Side-chain replacements in a minibinder against a Mycobacteroides dioxygenase

The target is a dioxygenase from Mycobacteroides, possibly one domain of it.

Target sequence: MSNLWPPVAAAAPPGFPDLAGYTKVNLAEYAQQTIGQLFVFDTPDGLHCEITEPHYRPLQFACHGALPGVPEGVDHVLAATMPAEDFATTSKNPVVEFGAPYGATRELSGALLPPMHYITALNITCAVDGAGMTACRYRSDDGARQYGFVLSPSGSAIL

Starting binder sequence: MSRRERRKKRQKKEAEELAKKAEEILEKYKDSDLEGLIKALKEVSEIFDQVYEILKKNSGVLRAFSRVNHVEISLAQKIIKKL

Predicted starting complex, target first:
Amino acid sequence: MSNLWPPVAAAAPPGFPDLAGYTKVNLAEYAQQTIGQLFVFDTPDGLHCEITEPHYRPLQFACHGALPGVPEGVDHVLAATMPAEDFATTSKNPVVEFGAPYGATRELSGALLPPMHYITALNITCAVDGAGMTACRYRSDDGARQYGFVLSPSGSAIL
Amino acid sequence: MSRRERRKKRQKKEAEELAKKAEEILEKYKDSDLEGLIKALKEVSEIFDQVYEILKKNSGVLRAFSRVNHVEISLAQKIIKKL
């Protein structure tokens, strides 16, 4: 796996956690009233995360803040499934990107996702532990398509 | 650089300029009354459609599209608060 996108010293980043021992939250507590579907949560270590599928727009999930295990200046990770009609660029579907800060319209803040809990919405599961890990993964109903990211102090990775 | 690479670079620059325009609209109207916020949302919706058409051809503009989406979300939430 050649995806150690952040050049973090030596340590291998973790994979998506085994959710045995985690508690699933009530999704309704995280829903935001707006156009389309939007679920927002904050992590124990202060990240702001979202899962969204506006109308005909791609399903997206992202975290923003002081991301662990990434270079300075990188404070956002975004994952998306591109539209089906994106035939000319399907080689880059799905997309997971780390980046610098967005412009002026950055922040959504939500209820806390407590340590050792997870949220599942729109086939995306995000889990947080008590040690600074935040992991989000899309998994299709048949399991054939999986992608996402893991953020941790020991290093961050694209799944 | 190939024709495809030049096209993709141009599309990314165009999408980034559109995203900046959407963010400027939010900044201009963020404290407006309901009528101003609705006007802003209509302007941003037109930008959203333009960036989405680029996104269908170029996944490299996803970040710009996400910026426009966040502007639209913010305006919609501000409108909902005034209802």

All structures and binding effects described here, however believable, are computed predictions rather than measurements.

The first mutant is p.Glu23Thr, in the binder's first helix, where the glutamate only grazes target Gly103 and Thr105. It is level with the starting design by the score. Threonine makes no lasting target contact, and binder Arg63 loses a hydrogen bond to the backbone of target Pro101. The glutamate probably contributes little at this stage, and the starting sequence remains the working design.

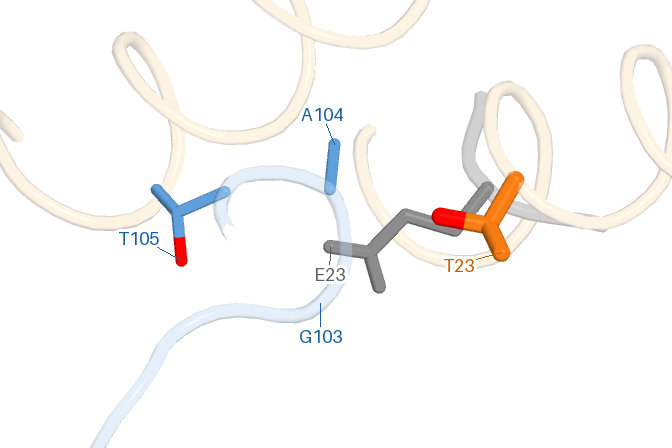
The p.Glu23Thr site near target Gly103, Ala104 and Thr105, with the old side chain gray, the new one orange and target residues blue. These views use one predicted model apiece and draw its polar contacts as dashes; the description keeps to bonds found in a majority of the models.

Next, p.Leu55Phe replaces a second-helix leucine that rests on target Met82. The calculation has no real preference, so leucine stays. The ring reaches target Pro83 as well as Met82, suggesting that this nonpolar patch accepts extra bulk without rewarding it.

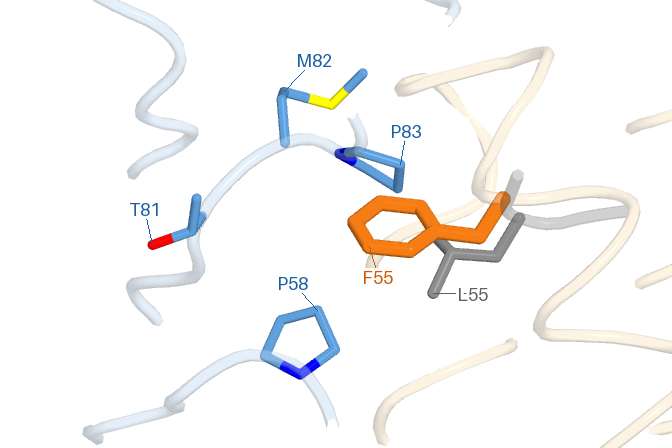
The p.Leu55Phe site with target Pro58, Thr81, Met82 and Pro83.

In the third helix, p.Ser74Phe replaces a serine with no stable target contact. This mutant comes out ahead in the prediction and becomes the working design. Phenylalanine lies against target Thr105 and Leu108. Elsewhere, binder Lys56 meets target Asp86, and binder Gln77 hydrogen-bonds to target Gln32. The likely benefit is that a large hydrophobic ring covers nonpolar surface beyond the reach of serine.

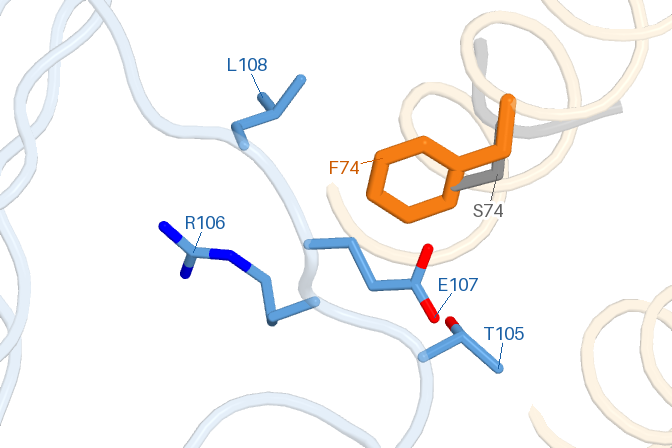
The p.Ser74Phe site with target Thr105, Arg106, Glu107 and Leu108.

With p.Glu27Leu, the first helix gives up a glutamate that has no consistent partner on the target. The score is essentially unchanged, and the replacement is set aside. Leucine finds no partner either, and a hydrophobic side chain presumably helps little without a surface to cover.

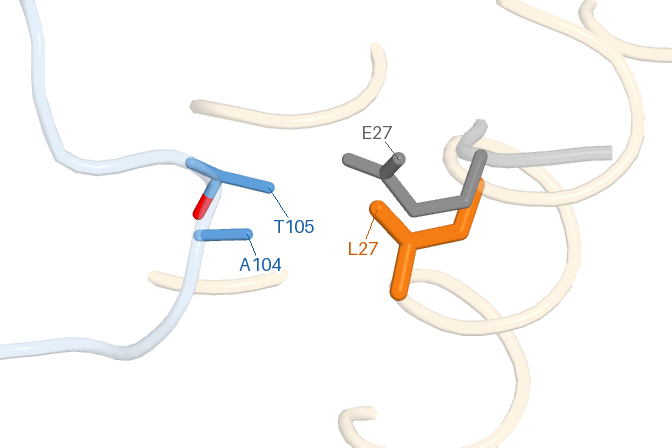
The p.Glu27Leu site with target Ala104 and Thr105.

The mutant p.Ile73Ala shortens a third-helix residue that packs against target Thr34 and Leu38 and hydrogen-bonds to Thr34 through its backbone. It is inferior by the score, so isoleucine is kept. Alanine preserves the backbone bond but loses the packing, and neighboring binder Phe74 comes away from target Thr105 and Leu108. Isoleucine thus seems both to cover target surface and to help seat the adjacent ring.

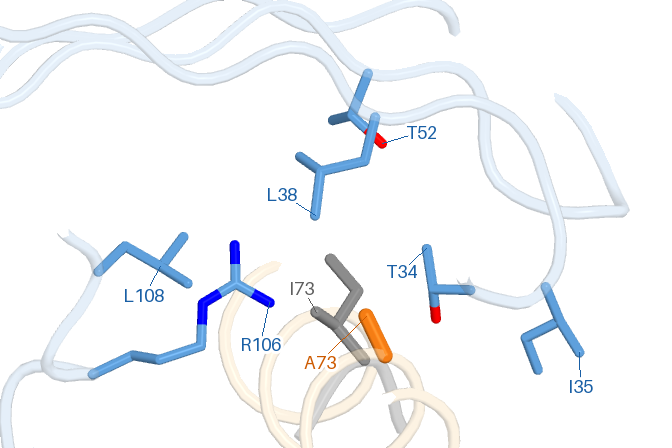
The p.Ile73Ala site with target Thr34, Ile35, Leu38, Thr52, Arg106 and Leu108.

The replacement p.Tyr52Phe removes the hydroxyl from a second-helix ring lying on target Pro58. The prediction is about even, and tyrosine stays. Phenylalanine touches target Arg57 and Pro58. Binder Ser66 gains a hydrogen bond to target Gln60, while the contacts of binder Lys56 with target Asp86 and binder Gln77 with target Gln32 lapse. In this design, the ring appears sufficient without its hydroxyl.

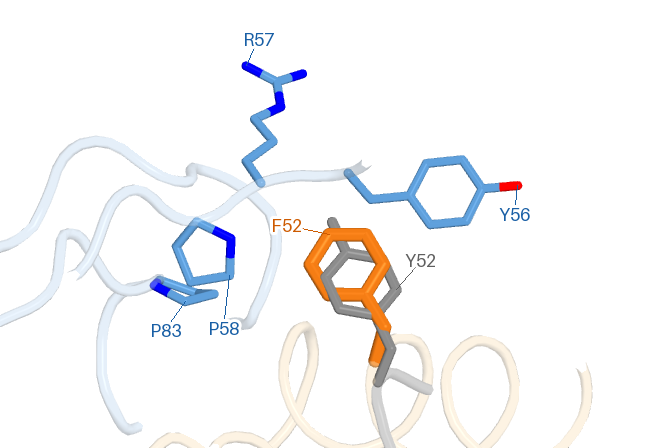
The p.Tyr52Phe site with target Tyr56, Arg57, Pro58 and Pro83.

In p.Leu62Ala, the third helix loses a leucine that sits on target Leu78, Ala80 and Val95, a hydrophobic patch of strand residues. The calculation rates the two versions about equally, and leucine is retained. Alanine reaches only Val95, but binder Ser66 now touches target Leu78. That may partly compensate, although the contacts do not fully explain the tolerance.

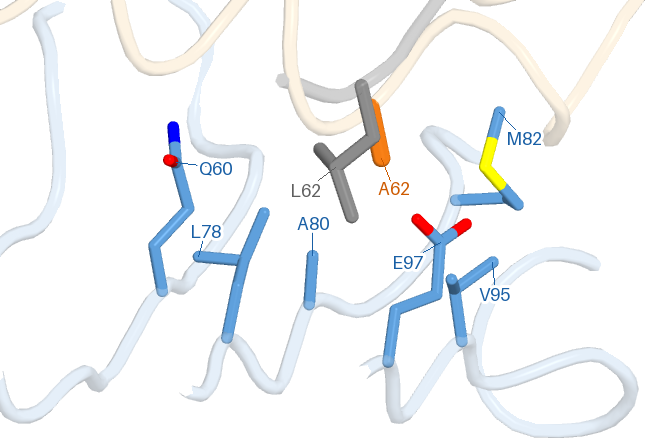
The p.Leu62Ala site with target Gln60, Leu78, Ala80, Met82, Val95 and Glu97.

Further along that helix, p.Phe65Met replaces a ring that contacts target Pro58 and Gln60. The mutant is favored by the calculation, and Met65 joins Phe74 in the working design. Methionine itself holds no steady contact with the target. Binder His70 gains a hydrogen bond to target Tyr102 and binder Arg4 touches target Thr90, while binder Arg63 loses its bond to the backbone of target Ala100. A slimmer, flexible side chain may let the surrounding interface settle, but the local contacts offer no direct explanation.

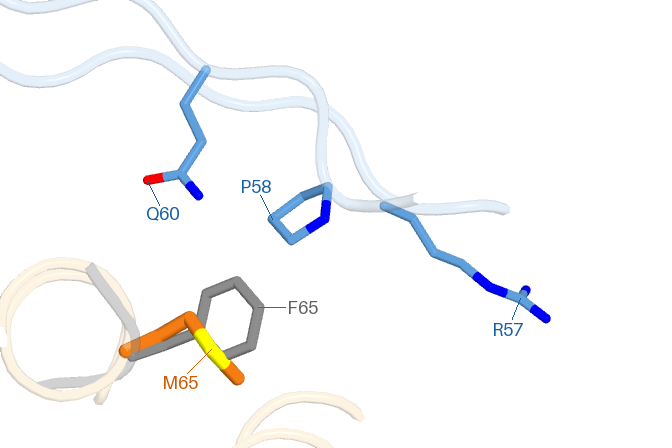
The p.Phe65Met site with target Arg57, Pro58 and Gln60.

The mutant p.Tyr52Arg alters a tyrosine that now packs against target Arg57 and Met82 and hydrogen-bonds to target Asp86. It comes out behind in the prediction and is dropped. Arginine forms a salt bridge with Asp86 and touches target Phe87, but gives up the ring's packing. Binder Leu62 and Ile73 also lose target Leu78 and Leu38, respectively. Since phenylalanine was tolerated earlier, an aromatic ring probably matters more here than pairing with the acid.

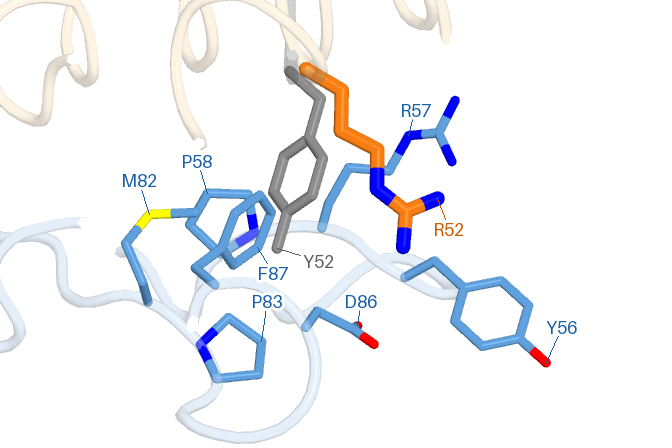
The p.Tyr52Arg site with target Tyr56, Arg57, Pro58, Met82, Pro83, Asp86 and Phe87.

One turn away, p.Phe48Met replaces a ring resting on target His55. The calculation disfavors it, leaving phenylalanine in place. Methionine touches target Arg57 instead, and the hydrogen bonds from binder Tyr52 to target Asp86 and binder His70 to target Tyr102 disappear. A flat, rigid ring may position this helix in a way the flexible chain cannot. The same exchange helped at position 65, so its value depends on the surroundings.

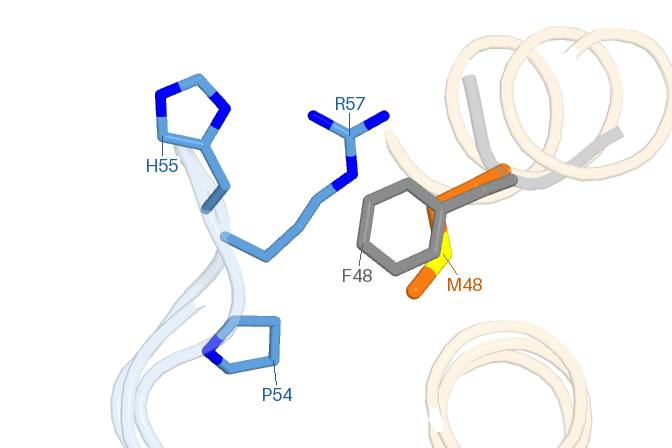
The p.Phe48Met site with target Pro54, His55 and Arg57.

In the loop between the binder's second and third helices, p.Ser59Thr adds a methyl group to a serine that brushes target Ser91, Lys92 and Val95. The prediction is effectively a tie, so serine remains. Threonine makes fuller contact with Lys92 and Val95, but apparently adds too little buried surface to matter.

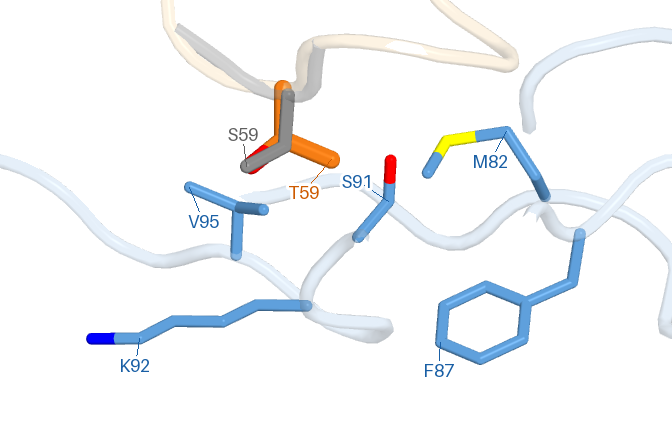
The p.Ser59Thr site with target Met82, Phe87, Ser91, Lys92 and Val95.

Late in the third helix, p.Gln77Met replaces a glutamine that hydrogen-bonds to target Gln32. By the score this mutant is inferior, and it goes no further. Methionine leans on target Thr34 but cannot reproduce the amide's bond, and binder His70 loses its bond to target Tyr102. A polar side chain probably suits this glutamine-bearing target loop better.

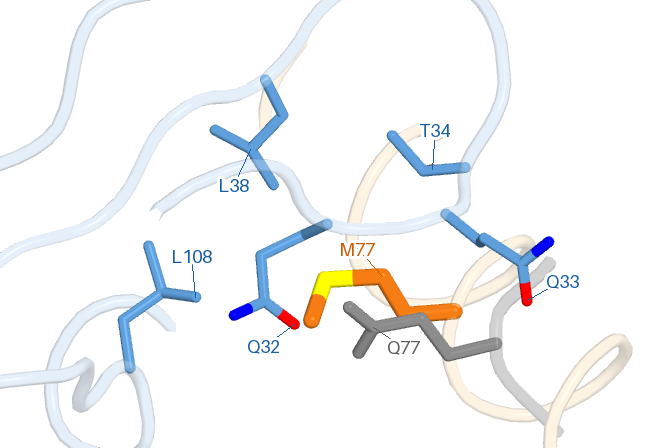
The p.Gln77Met site with target Gln32, Gln33, Thr34, Leu38 and Leu108.

The replacement p.Leu62Arg returns to the leucine on target Leu78, Ala80 and Val95. It is strongly disfavored by the calculation and is discarded. Arginine keeps Ala80 and Val95 but loses Leu78, and the bonds from binder Tyr52 to target Asp86 and binder Gln77 to target Gln32 break. Because alanine also lost Leu78 without penalty, the likelier cause is a long, charged group forced against a hydrophobic patch, where it may have to shed water.

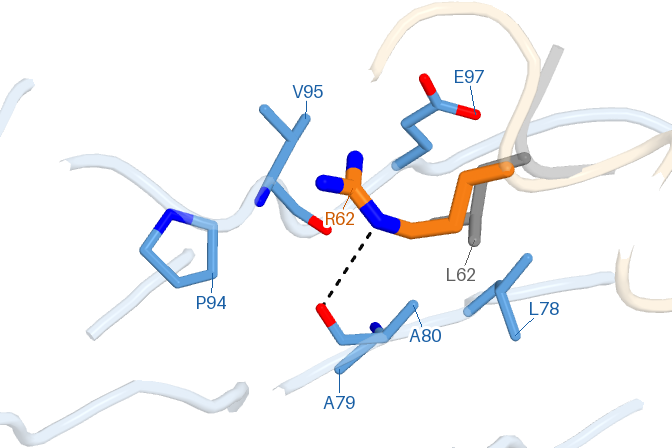
The p.Leu62Arg site with target Leu78, Ala79, Ala80, Pro94, Val95 and Glu97.

The mutant p.Arg67His changes a third-helix arginine lying against target Tyr102. It proves superior by the score, and His67 enters the working design. Histidine keeps the Tyr102 contact and adds a hydrogen bond to the backbone of target Ala104. The first helix now engages target Arg106, with binder Glu23 and Glu27 forming salt bridges and Leu26 packing against it, although binder His70 leaves target Tyr102. The compact ring may fit this loop better, and removing a positive charge may make Arg106 easier to approach.

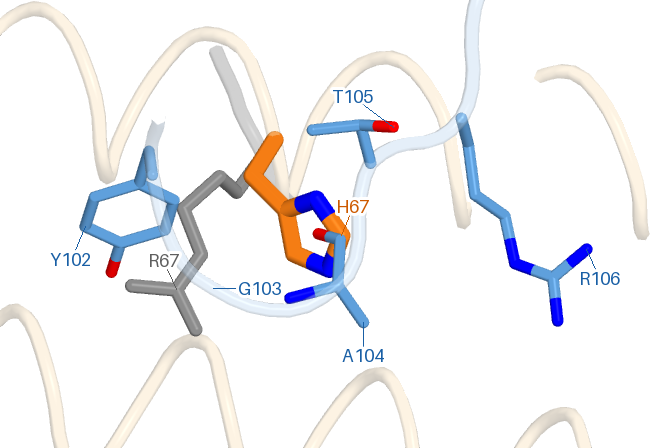
The p.Arg67His site with target Tyr102, Gly103, Ala104, Thr105 and Arg106.

With p.Phe48Tyr, a hydroxyl is added to the ring that now rests on target Pro54 and His55. The prediction puts this mutant behind, so phenylalanine stays. Tyrosine keeps both contacts and hydrogen-bonds to the backbone of target Arg57. However, binder Lys8 and Lys57 lose their bonds to target Thr90, and binder Leu55 its bond to target Ser91. Accommodating the hydroxyl may displace the binder slightly. Together with the methionine result, this points to a preference for a plain aromatic ring.

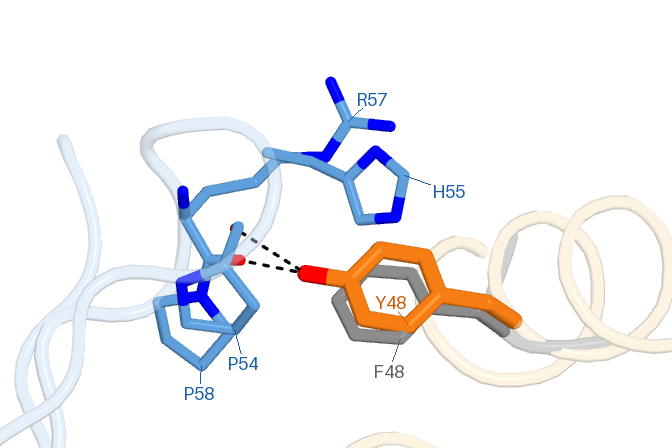
The p.Phe48Tyr site with target Pro54, His55, Arg57 and Pro58.

Back in the binder's connecting loop, p.Asn58His replaces an asparagine in only glancing contact with target Thr90 and Ser91. The mutant comes out far behind in the prediction and is abandoned. Histidine has no lasting target contact, and the binder shifts on the target. Binder Phe48 leaves target Pro54 and His55 for Arg57, which also pairs with binder Ser45 and Asp49. Asparagine readily adopts unusual turn geometries, so it may be shaping the loop, though the contacts cannot establish this.

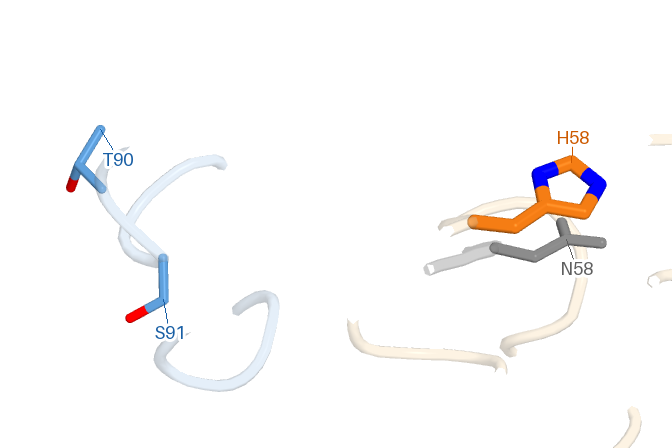
The p.Asn58His site with target Thr90 and Ser91.

The replacement p.Glu23Gln neutralizes a glutamate that now forms a salt bridge with target Arg106. The calculation disfavors the change, and glutamate is kept. Glutamine merely skims target Ala104, and binder Leu26 and Glu27 lose Arg106 too. Since the two side chains are similar in size, charge is the likely difference. Threonine was probably harmless here earlier because the salt bridge had not yet formed.

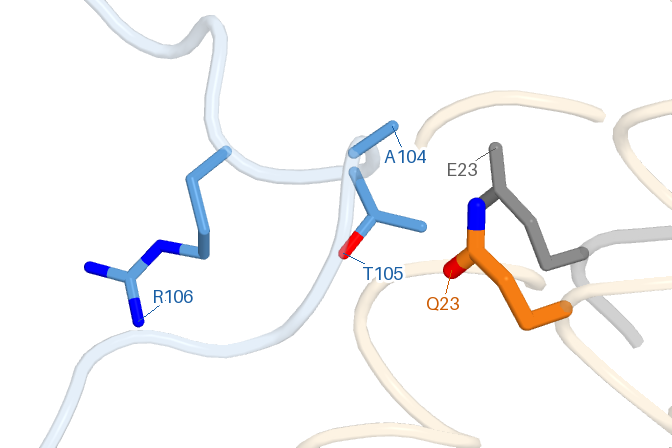
The p.Glu23Gln site with target Ala104, Thr105 and Arg106.

Nearby, p.Leu26Arg replaces the leucine that packs against target Arg106. It is inferior by the score and is not adopted. The new arginine touches target Ala104 and forms a salt bridge with target Glu107, but binder Glu23 and Glu27 both lose their bridges to Arg106. A positive charge between these acids may compete for them or repel the target's arginine.

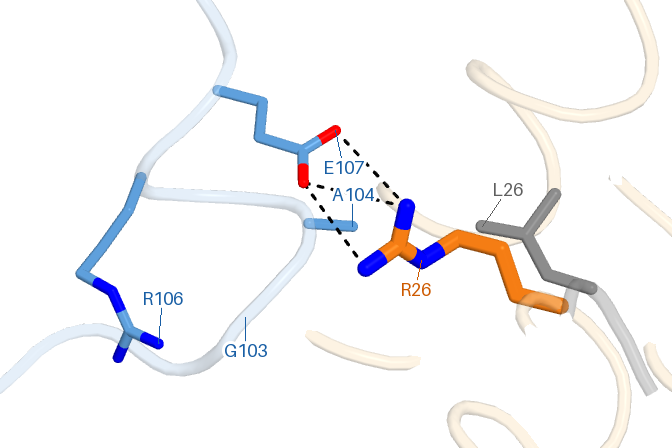
The p.Leu26Arg site with target Gly103, Ala104, Arg106 and Glu107.

The best design overall is p.Phe65Met + p.Arg67His + p.Ser74Phe, which the calculation favors over the starting binder by a wide margin.

Final binder sequence: MSRRERRKKRQKKEAEELAKKAEEILEKYKDSDLEGLIKALKEVSEIFDQVYEILKKNSGVLRAMSHVNHVEIFLAQKIIKKL

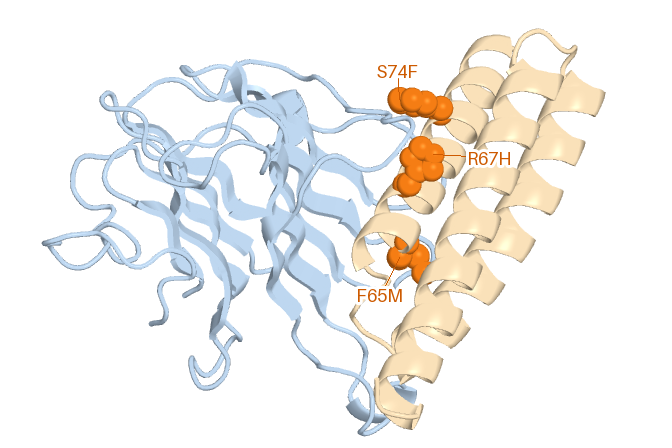
The whole final complex, with the target pale blue, the binder pale orange and the side chains that differ from the start as orange spheres.

Against this target, the predictions favor a third helix with substantial hydrophobic side chains at binder positions 73 and 74, covering target Leu38, Leu108 and Arg106. They favor histidine at 67 beside target Tyr102 and Ala104, a hydrogen-bonding glutamine at 77 for target Gln32, and methionine over phenylalanine at 65. Position 62 suits a nonpolar residue, either leucine or alanine, over target Val95 and its neighbors.

In the second helix, the predicted preference is for phenylalanine at 48 against target Pro54 and His55, and an aromatic ring at 52 near target Arg57 and Pro58. With His67 present, the first helix does best with glutamate at 23 and leucine at 26, which surround target Arg106 together with binder Glu27. Asparagine is preferred at loop position 58 despite its slight contact, while added bulk at 55 or 59 brings no predicted gain.

The predictions argue against arginine at 26, 52 or 62, against trimming Ile73, and against accepting a new hydrogen bond or salt bridge that disturbs the contacts already holding the binder in place.